A lone tryptophan sits on the β-sheet of this cold-shock protein from Pseudomonadota, next to a tyrosine and two phenylalanines, in an aromatic patch bordered by charged residues. The starting design, a helical minibinder of 93 residues, laid its fourth helix across that patch. The structures were computed rather than measured, so everything said here about binding is a prediction.

Target: MSTGIVKWFNSTKGYGFIQPDDGSADVFLHISAVERAGMSNIGEGKKVSFDVERGRTGKTAAVNLTAL

Starting binder: QDAIDEAKDRLDDLSDYVSASRINDVKDLLDDLRGNREARRVARRFIRRVRRFVRRVRRGSGLSRRELREEAEEIAEDPFIDLAFVMRDIRDQ

Computed backbone of the complex, before any changes:
Amino acid sequence: MSTGIVKWFNSTKGYGFIQPDDGSADVFLHISAVERAGMSNIGEGKKVSFDVERGRTGKTAAVNLTAL
Amino acid sequence: QDAIDEAKDRLDDLSDYVSASRINDVKDLLDDLRGNREARRVARRFIRRVRRFVRRVRRGSGLSRRELREEAEEIAEDPFIDLAFVMRDIRDQ
């Protein structure tokens, strides 16, 4: 379980990034994770908790999102 | 032929397995990043993966329809994430 702040989110294109509180690399955030969490607002500055999935290329994505 | 345009054509090869919404999302990012060197590298890797996938399907992979869909979805998801990181790098500059 990690925590961070939404860095930005492009609602038209359905993705954005989280800046983790621990200073680790930005984490990709897809609108599907937001919808699965039932979150009605998401955007710059929103505080969240999440788990990290690492993909084939080493890039990281957020899952199990929760508003803080 | 431009790698971006070829990657868009190869996305259509996945249309039997991957939703039109996902295909369009990747095409939009490719268009937004036309001319970007890293996006071209992502596009070329994607093109190779699609061609390999199509060859395996043509040879009779033995995979079920569900298994083919799962693999095709993974193939399409990687460029979306990689291109999103290219966009993030641009915005951070």
């Amino acid at each position: 379980m990690s925590t961070g702040i939404v860095k930005w989110f492009n609602s038209t294109k359905g993705y954005g990034f989280i800046q983790p509180d621990d200073g680790s690399a930005d984490v990709f955030l897809h609108i599907s994770a937001v919808e699965r969490a039932g979150m009605s607002n998401i955007g710059e500055g929103k505080k969240v908790s999440f788990d990290v999935e690492r993909g084939r290329t080493g890039k990281t994505a957020a899952v199990n999102l929760t508003a803080l | 032929q431009d790698a971006i345009d070829e990657a868009k054509d190869r996305l259509d090869d996945l249309s039997d397995y991957v939703s039109a919404s996902r295909i369009n999302d990747v095409k939009d990012l490719l268009d937004d990043l036309r001319g970007n060197r890293e996006a071209r590298r992502v596009a070329r890797r994607f093109i190779r993966r699609v061609r390999r996938f199509v060859r395996r399907v043509r040879r009779g992979s033995g995979l079920s329809r569900r298994e083919l869909r799962e693999e095709a979805e993974e193939i399409a998801e990687d460029p979306f994430i990689d291109l999103a990181f290219v966009m993030r790098d641009i915005r951070d500059q």

Each trial mutated the current lead, initially this starting binder, and was compared with it.

## Trial 1: Asp82

Mutating Asp82 to Asn was predicted to impair binding. From helix 4, the aspartate had hydrogen-bonded to Thr57 in a target loop, whereas asparagine only grazed Thr57 and Lys59. The carboxylate was probably the better acceptor here.

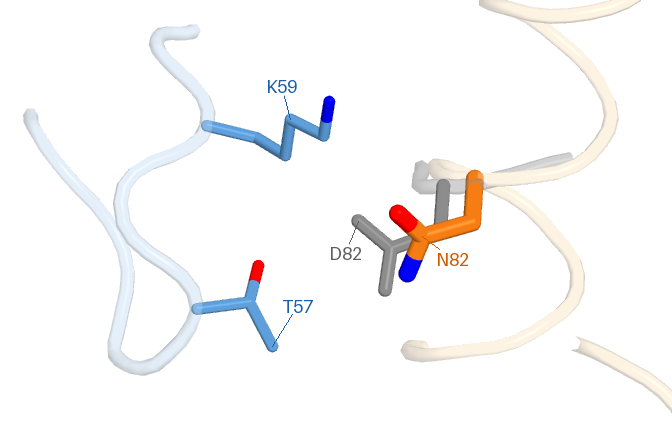
Asp82 to Asn near Thr57 and Lys59, with the old side chain gray, the new one orange and target residues blue. The close-ups each come from a single predicted structure, whose polar contacts are dashed; the text follows the consensus of the predictions, so the two can differ.

## Trial 2: Met87

With Met87 changed to Tyr, predicted affinity was lower. Methionine, on helix 4, had just brushed the target's Tyr15, while the new ring rested against both Trp8 and Tyr15. That added contact does not explain the decline.

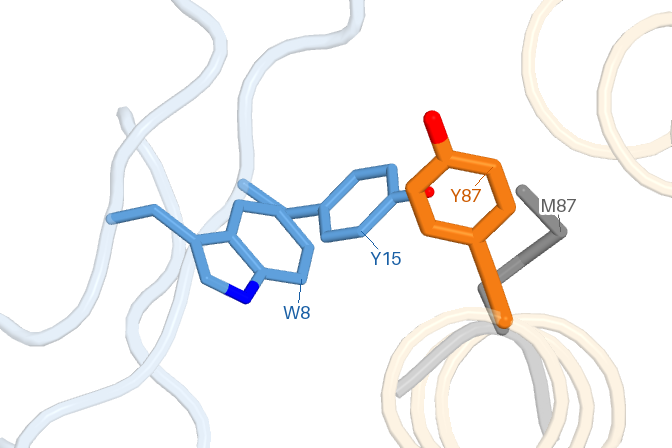
Met87 to Tyr, with the target's Trp8 and Tyr15.

## Trial 3: Asp92

Asp92 to Glu left predicted binding essentially unchanged, and was not kept. Near the end of helix 4, both acids formed a salt bridge with the target's Lys7, despite lying close to its Asp26. Glutamate added a hydrogen bond to Trp8, but binder Ile81 lost contact with target Lys59.

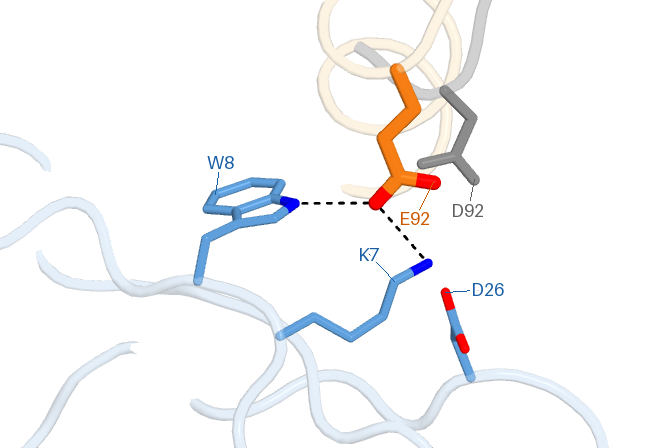
Asp92 to Glu, with the target's Lys7, Trp8 and Asp26.

## Trial 4: Asp92

Replacing Asp92 with Leu made predicted binding far weaker. The complex could no longer be modelled with confidence, so the new contacts are unknown. Leucine cannot pair with the target's Lys7 as both acids did, which suggests that this charge mattered.

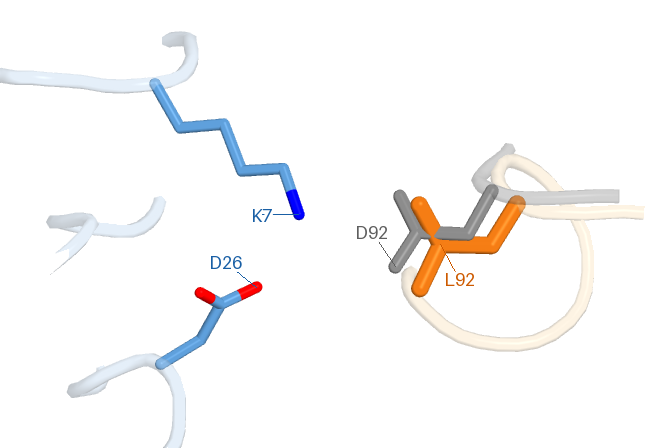
Asp92 to Leu, with the target's Lys7 and Asp26.

## Trial 5: Arg91

Predicted affinity was lower for Arg91 to Asp. Arginine had reached from helix 4 to lie against the target's Trp8, which aspartate hardly met. A long, cationic side chain plausibly suits that electron-rich ring better than a short acid.

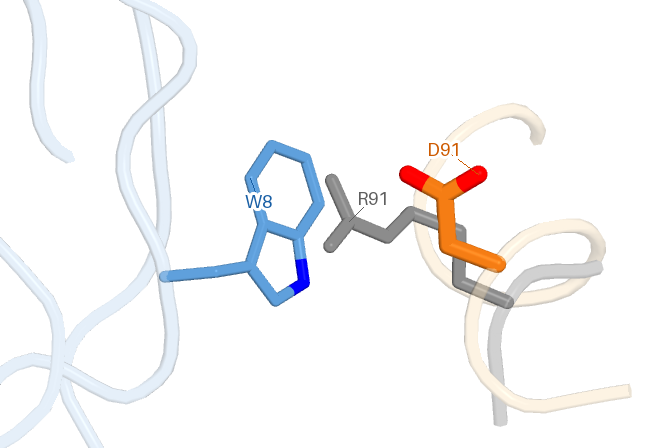
Arg91 to Asp beside the target's Trp8.

## Trial 6: Met87 and Arg88

Together, Met87 to Val and Arg88 to Lys were predicted to improve binding, giving a new lead. Valine only skimmed the target's Trp8 and Tyr15. Lysine, like arginine, lay against Trp8 and Phe17 and paired with Asp26, close to the like-charged Lys7. Such similar contacts leave the gain unexplained, and neither mutation can be credited alone.

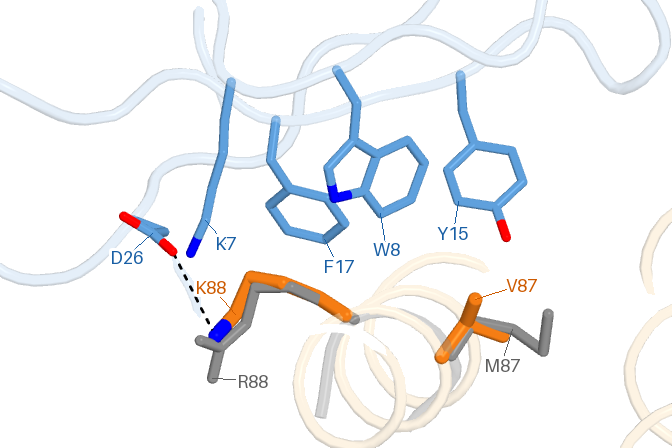
Met87 to Val and Arg88 to Lys, with the target's Lys7, Trp8, Tyr15, Phe17 and Asp26.

## Trial 7: Asp78

Asp78 to Tyr gave weaker predicted binding. This helix 4 aspartate, bridged to the target's Arg56 at the start, only grazed it in the current lead. Tyrosine leaned on Gly55 and Arg56, but binder Asp82 lost its packing against target Thr57. A neutral ring may be a poor match for this basic loop.

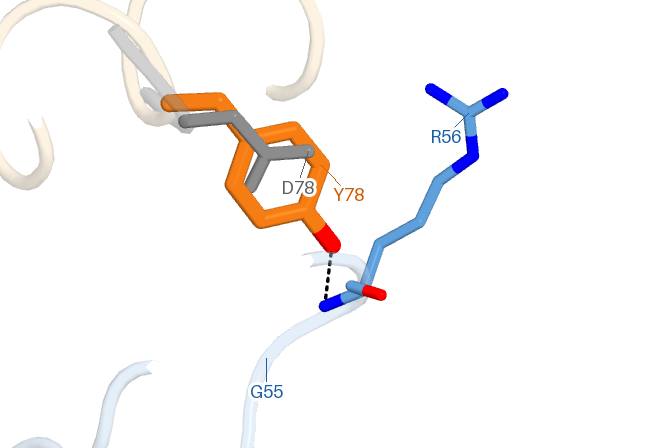
Asp78 to Tyr, with the target's Gly55 and Arg56.

## Trial 8: Ile81 and Asp82

Predicted affinity was much lower when Ile81 to Leu was combined with Asp82 to His. Leucine kept isoleucine's contact with the target's Phe28 and added Lys59. Histidine lost the Thr57 hydrogen bond and merely brushed Lys59. That loss echoed trial 1, although the leucine may share the blame.

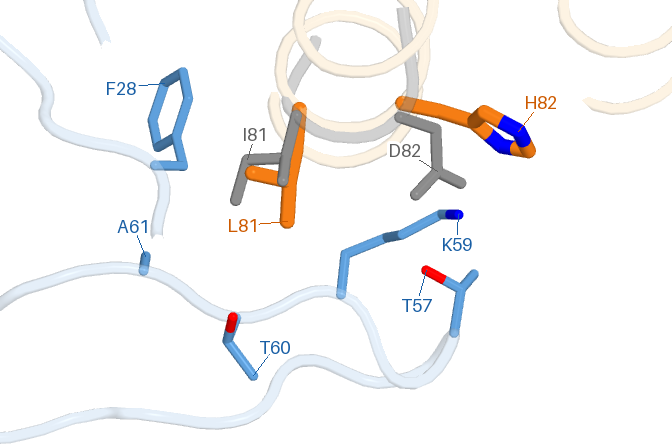
Ile81 to Leu and Asp82 to His, with the target's Phe28, Thr57, Lys59, Thr60 and Ala61.

## Trial 9: Glu77

Changing Glu77 to Arg made predicted binding stronger, and the mutation was kept. Glutamate, on helix 4, had no consistent partner on the target. Arginine formed a salt bridge with Glu53 on a target strand, apparently extending the interface.

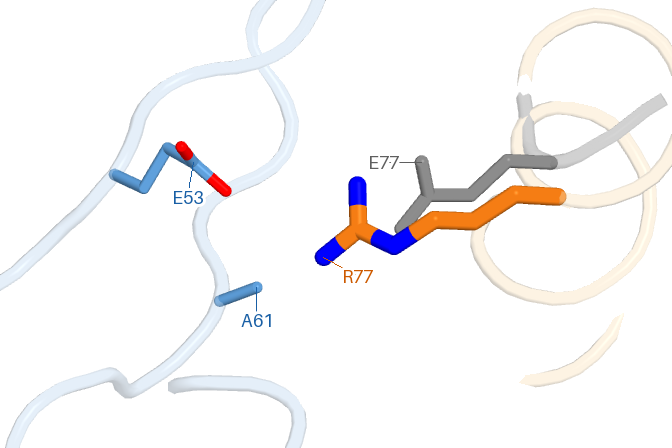
Glu77 to Arg, with the target's Glu53 and Ala61.

## Trial 10: Asp78

For Asp78 to Glu, predicted affinity was higher, and this design became the current lead. Where aspartate had scarcely reached the target's Arg56, glutamate formed a salt bridge and also lay against Thr57, as did binder Arg45. The extra methylene probably brought the charge within range, offering a pairing that tyrosine could not.

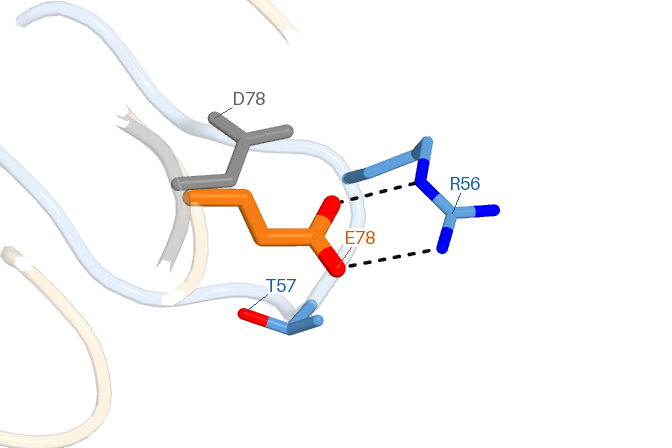
Asp78 to Glu, with the target's Arg56 and Thr57.

## Trial 11: Ala84

Ala84 to Trp was predicted to impair binding severely. Alanine had nestled among the target's Tyr15, Phe17 and Phe28. Tryptophan reached Trp8 and Lys13 but lost Phe17, while on binder helix 2, Leu29 left Tyr15 and Asp32 lost its salt bridge to Lys13. The bulky indole, in the middle of helix 4, seems to have wedged the surfaces apart.

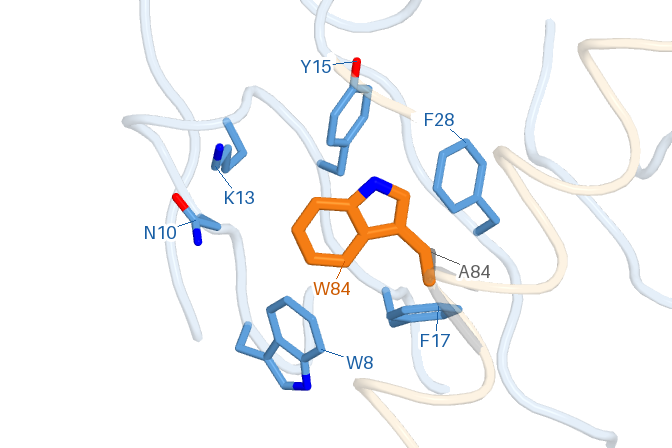
Ala84 to Trp, with the target's Trp8, Asn10, Lys13, Tyr15, Phe17 and Phe28.

## Trial 12: Arg49

Mutating Arg49 to Asp made no appreciable difference to predicted affinity, so the current lead stood. On helix 3, arginine had rested against the target's like-charged Arg56, and aspartate formed a salt bridge instead. Perhaps the lost packing offset the better charge match.

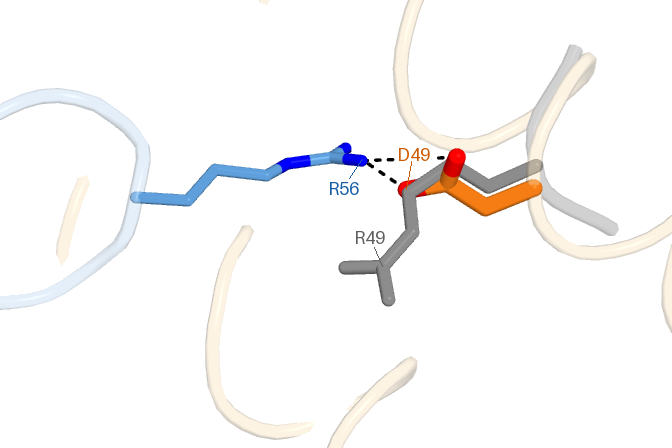
Arg49 to Asp beside the target's Arg56.

## Trial 13: Phe85

With Phe85 to Met, predicted binding was far weaker. The ring, on helix 4, had spanned the target's Phe17, Asp26 and Lys59, of which methionine retained only Phe17. Binder Ile81 and Asp82 engaged Lys59 instead, but helix 3 lost its contacts with Arg56 and Thr57. A flexible chain apparently could not replace the broad ring.

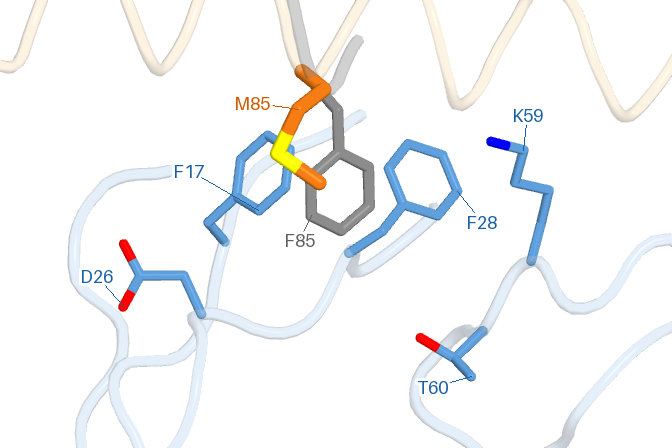
Phe85 to Met, with the target's Phe17, Asp26, Phe28, Lys59 and Thr60.

## Trial 14: Lys88

Lys88 to Asp left predicted affinity about level and was not adopted. Aspartate traded the salt bridge to the target's Asp26 for one to Lys7, kept Phe17 and hydrogen-bonded to Trp8, which binder Val87 also pressed against. Between opposite charges, either sign seems to find a partner and a repulsion.

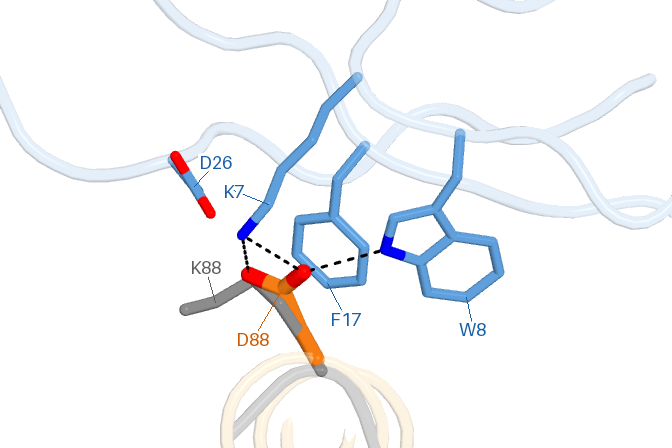
Lys88 to Asp, with the target's Lys7, Trp8, Phe17 and Asp26.

## Trial 15: Phe85

Substituting Leu for Phe85 sharply lowered predicted affinity. Like methionine, leucine held the target's Phe17 but not Asp26 or Lys59. Binder Glu78 and Ile81 picked up Lys59, and Glu74 met target Arg56, but the Glu78 salt bridge and helix 3 packing were lost. Hydrophobicity alone appeared insufficient here.

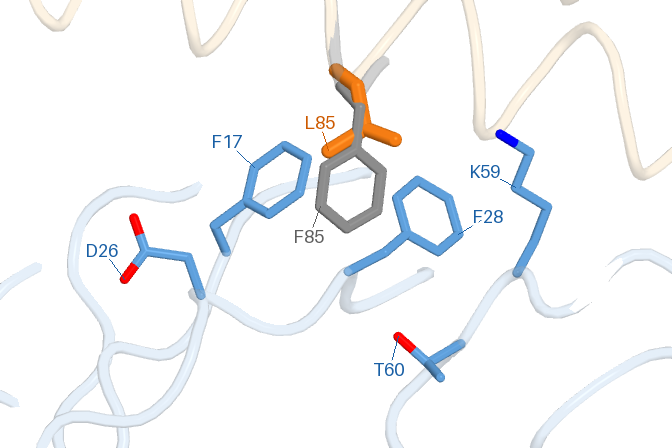
Phe85 to Leu, with the target's Phe17, Asp26, Phe28, Lys59 and Thr60.

## Trial 16: Arg22

Predicted binding was much the same after Arg22 to Ser, which was not retained. Arginine, on helix 2, had only grazed the target's His30, and serine made no lasting contact. Binder Glu78 settled closer against target Arg56. Position 22 appeared peripheral.

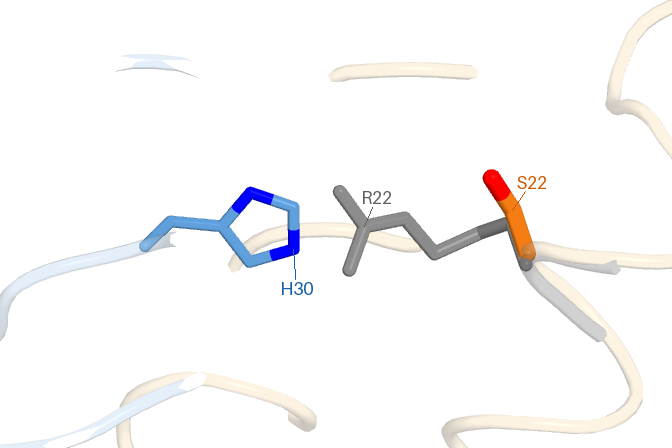
Arg22 to Ser, with the target's His30.

## Trial 17: Val87 and Lys88

Val87 to Ile with Lys88 to Met was predicted to impair binding greatly. Isoleucine, like valine, only skimmed the target's Trp8 and Tyr15. Methionine preserved lysine's packing against Trp8, Phe17 and Asp26 but formed no salt bridge. Since arginine, lysine and aspartate were all accommodated, the missing charge is a likely cause, though it was not tested alone.

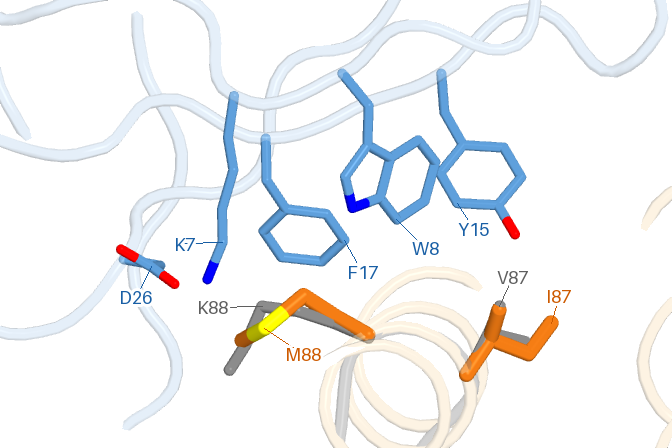
Val87 to Ile and Lys88 to Met, with the target's Lys7, Trp8, Tyr15, Phe17 and Asp26.

## The final design

The best design came from trial 10 and carried Glu77 to Arg, Asp78 to Glu, Met87 to Val and Arg88 to Lys. Its interface was modelled confidently, and its predicted binding was far stronger than the starting binder's.

Final binder: QDAIDEAKDRLDDLSDYVSASRINDVKDLLDDLRGNREARRVARRFIRRVRRFVRRVRRGSGLSRRELREEAEEIAREPFIDLAFVVKDIRDQ

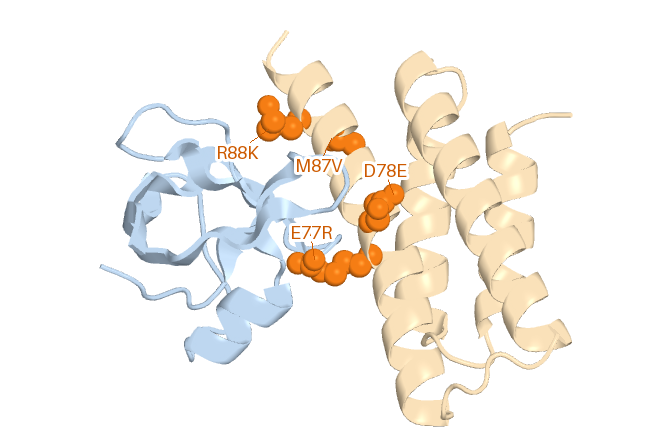
The final complex, with the target pale blue, the binder pale orange and the side chains that differ from the start as orange spheres.

## What the target wants

The predictions favored a helix lying close against the target's Tyr15, Phe17 and Phe28, with a small residue at binder position 84 and an aromatic ring at 85. Binder Phe80 and Ile81 completed this core, though neither was varied alone.

Around it, they favored arginine at binder position 77 for the target's Glu53, glutamate at 78 for Arg56, aspartate at 82 for Thr57, arginine at 91 against Trp8, and either acid at 92 for Lys7. Position 88 accepted either charge, while 22 and 49 tolerated the changes tried.

They argued against bulk at 84, aliphatic replacements at 85, tyrosine at 78 or 87, and uncharged side chains at 82, 92 and probably 88.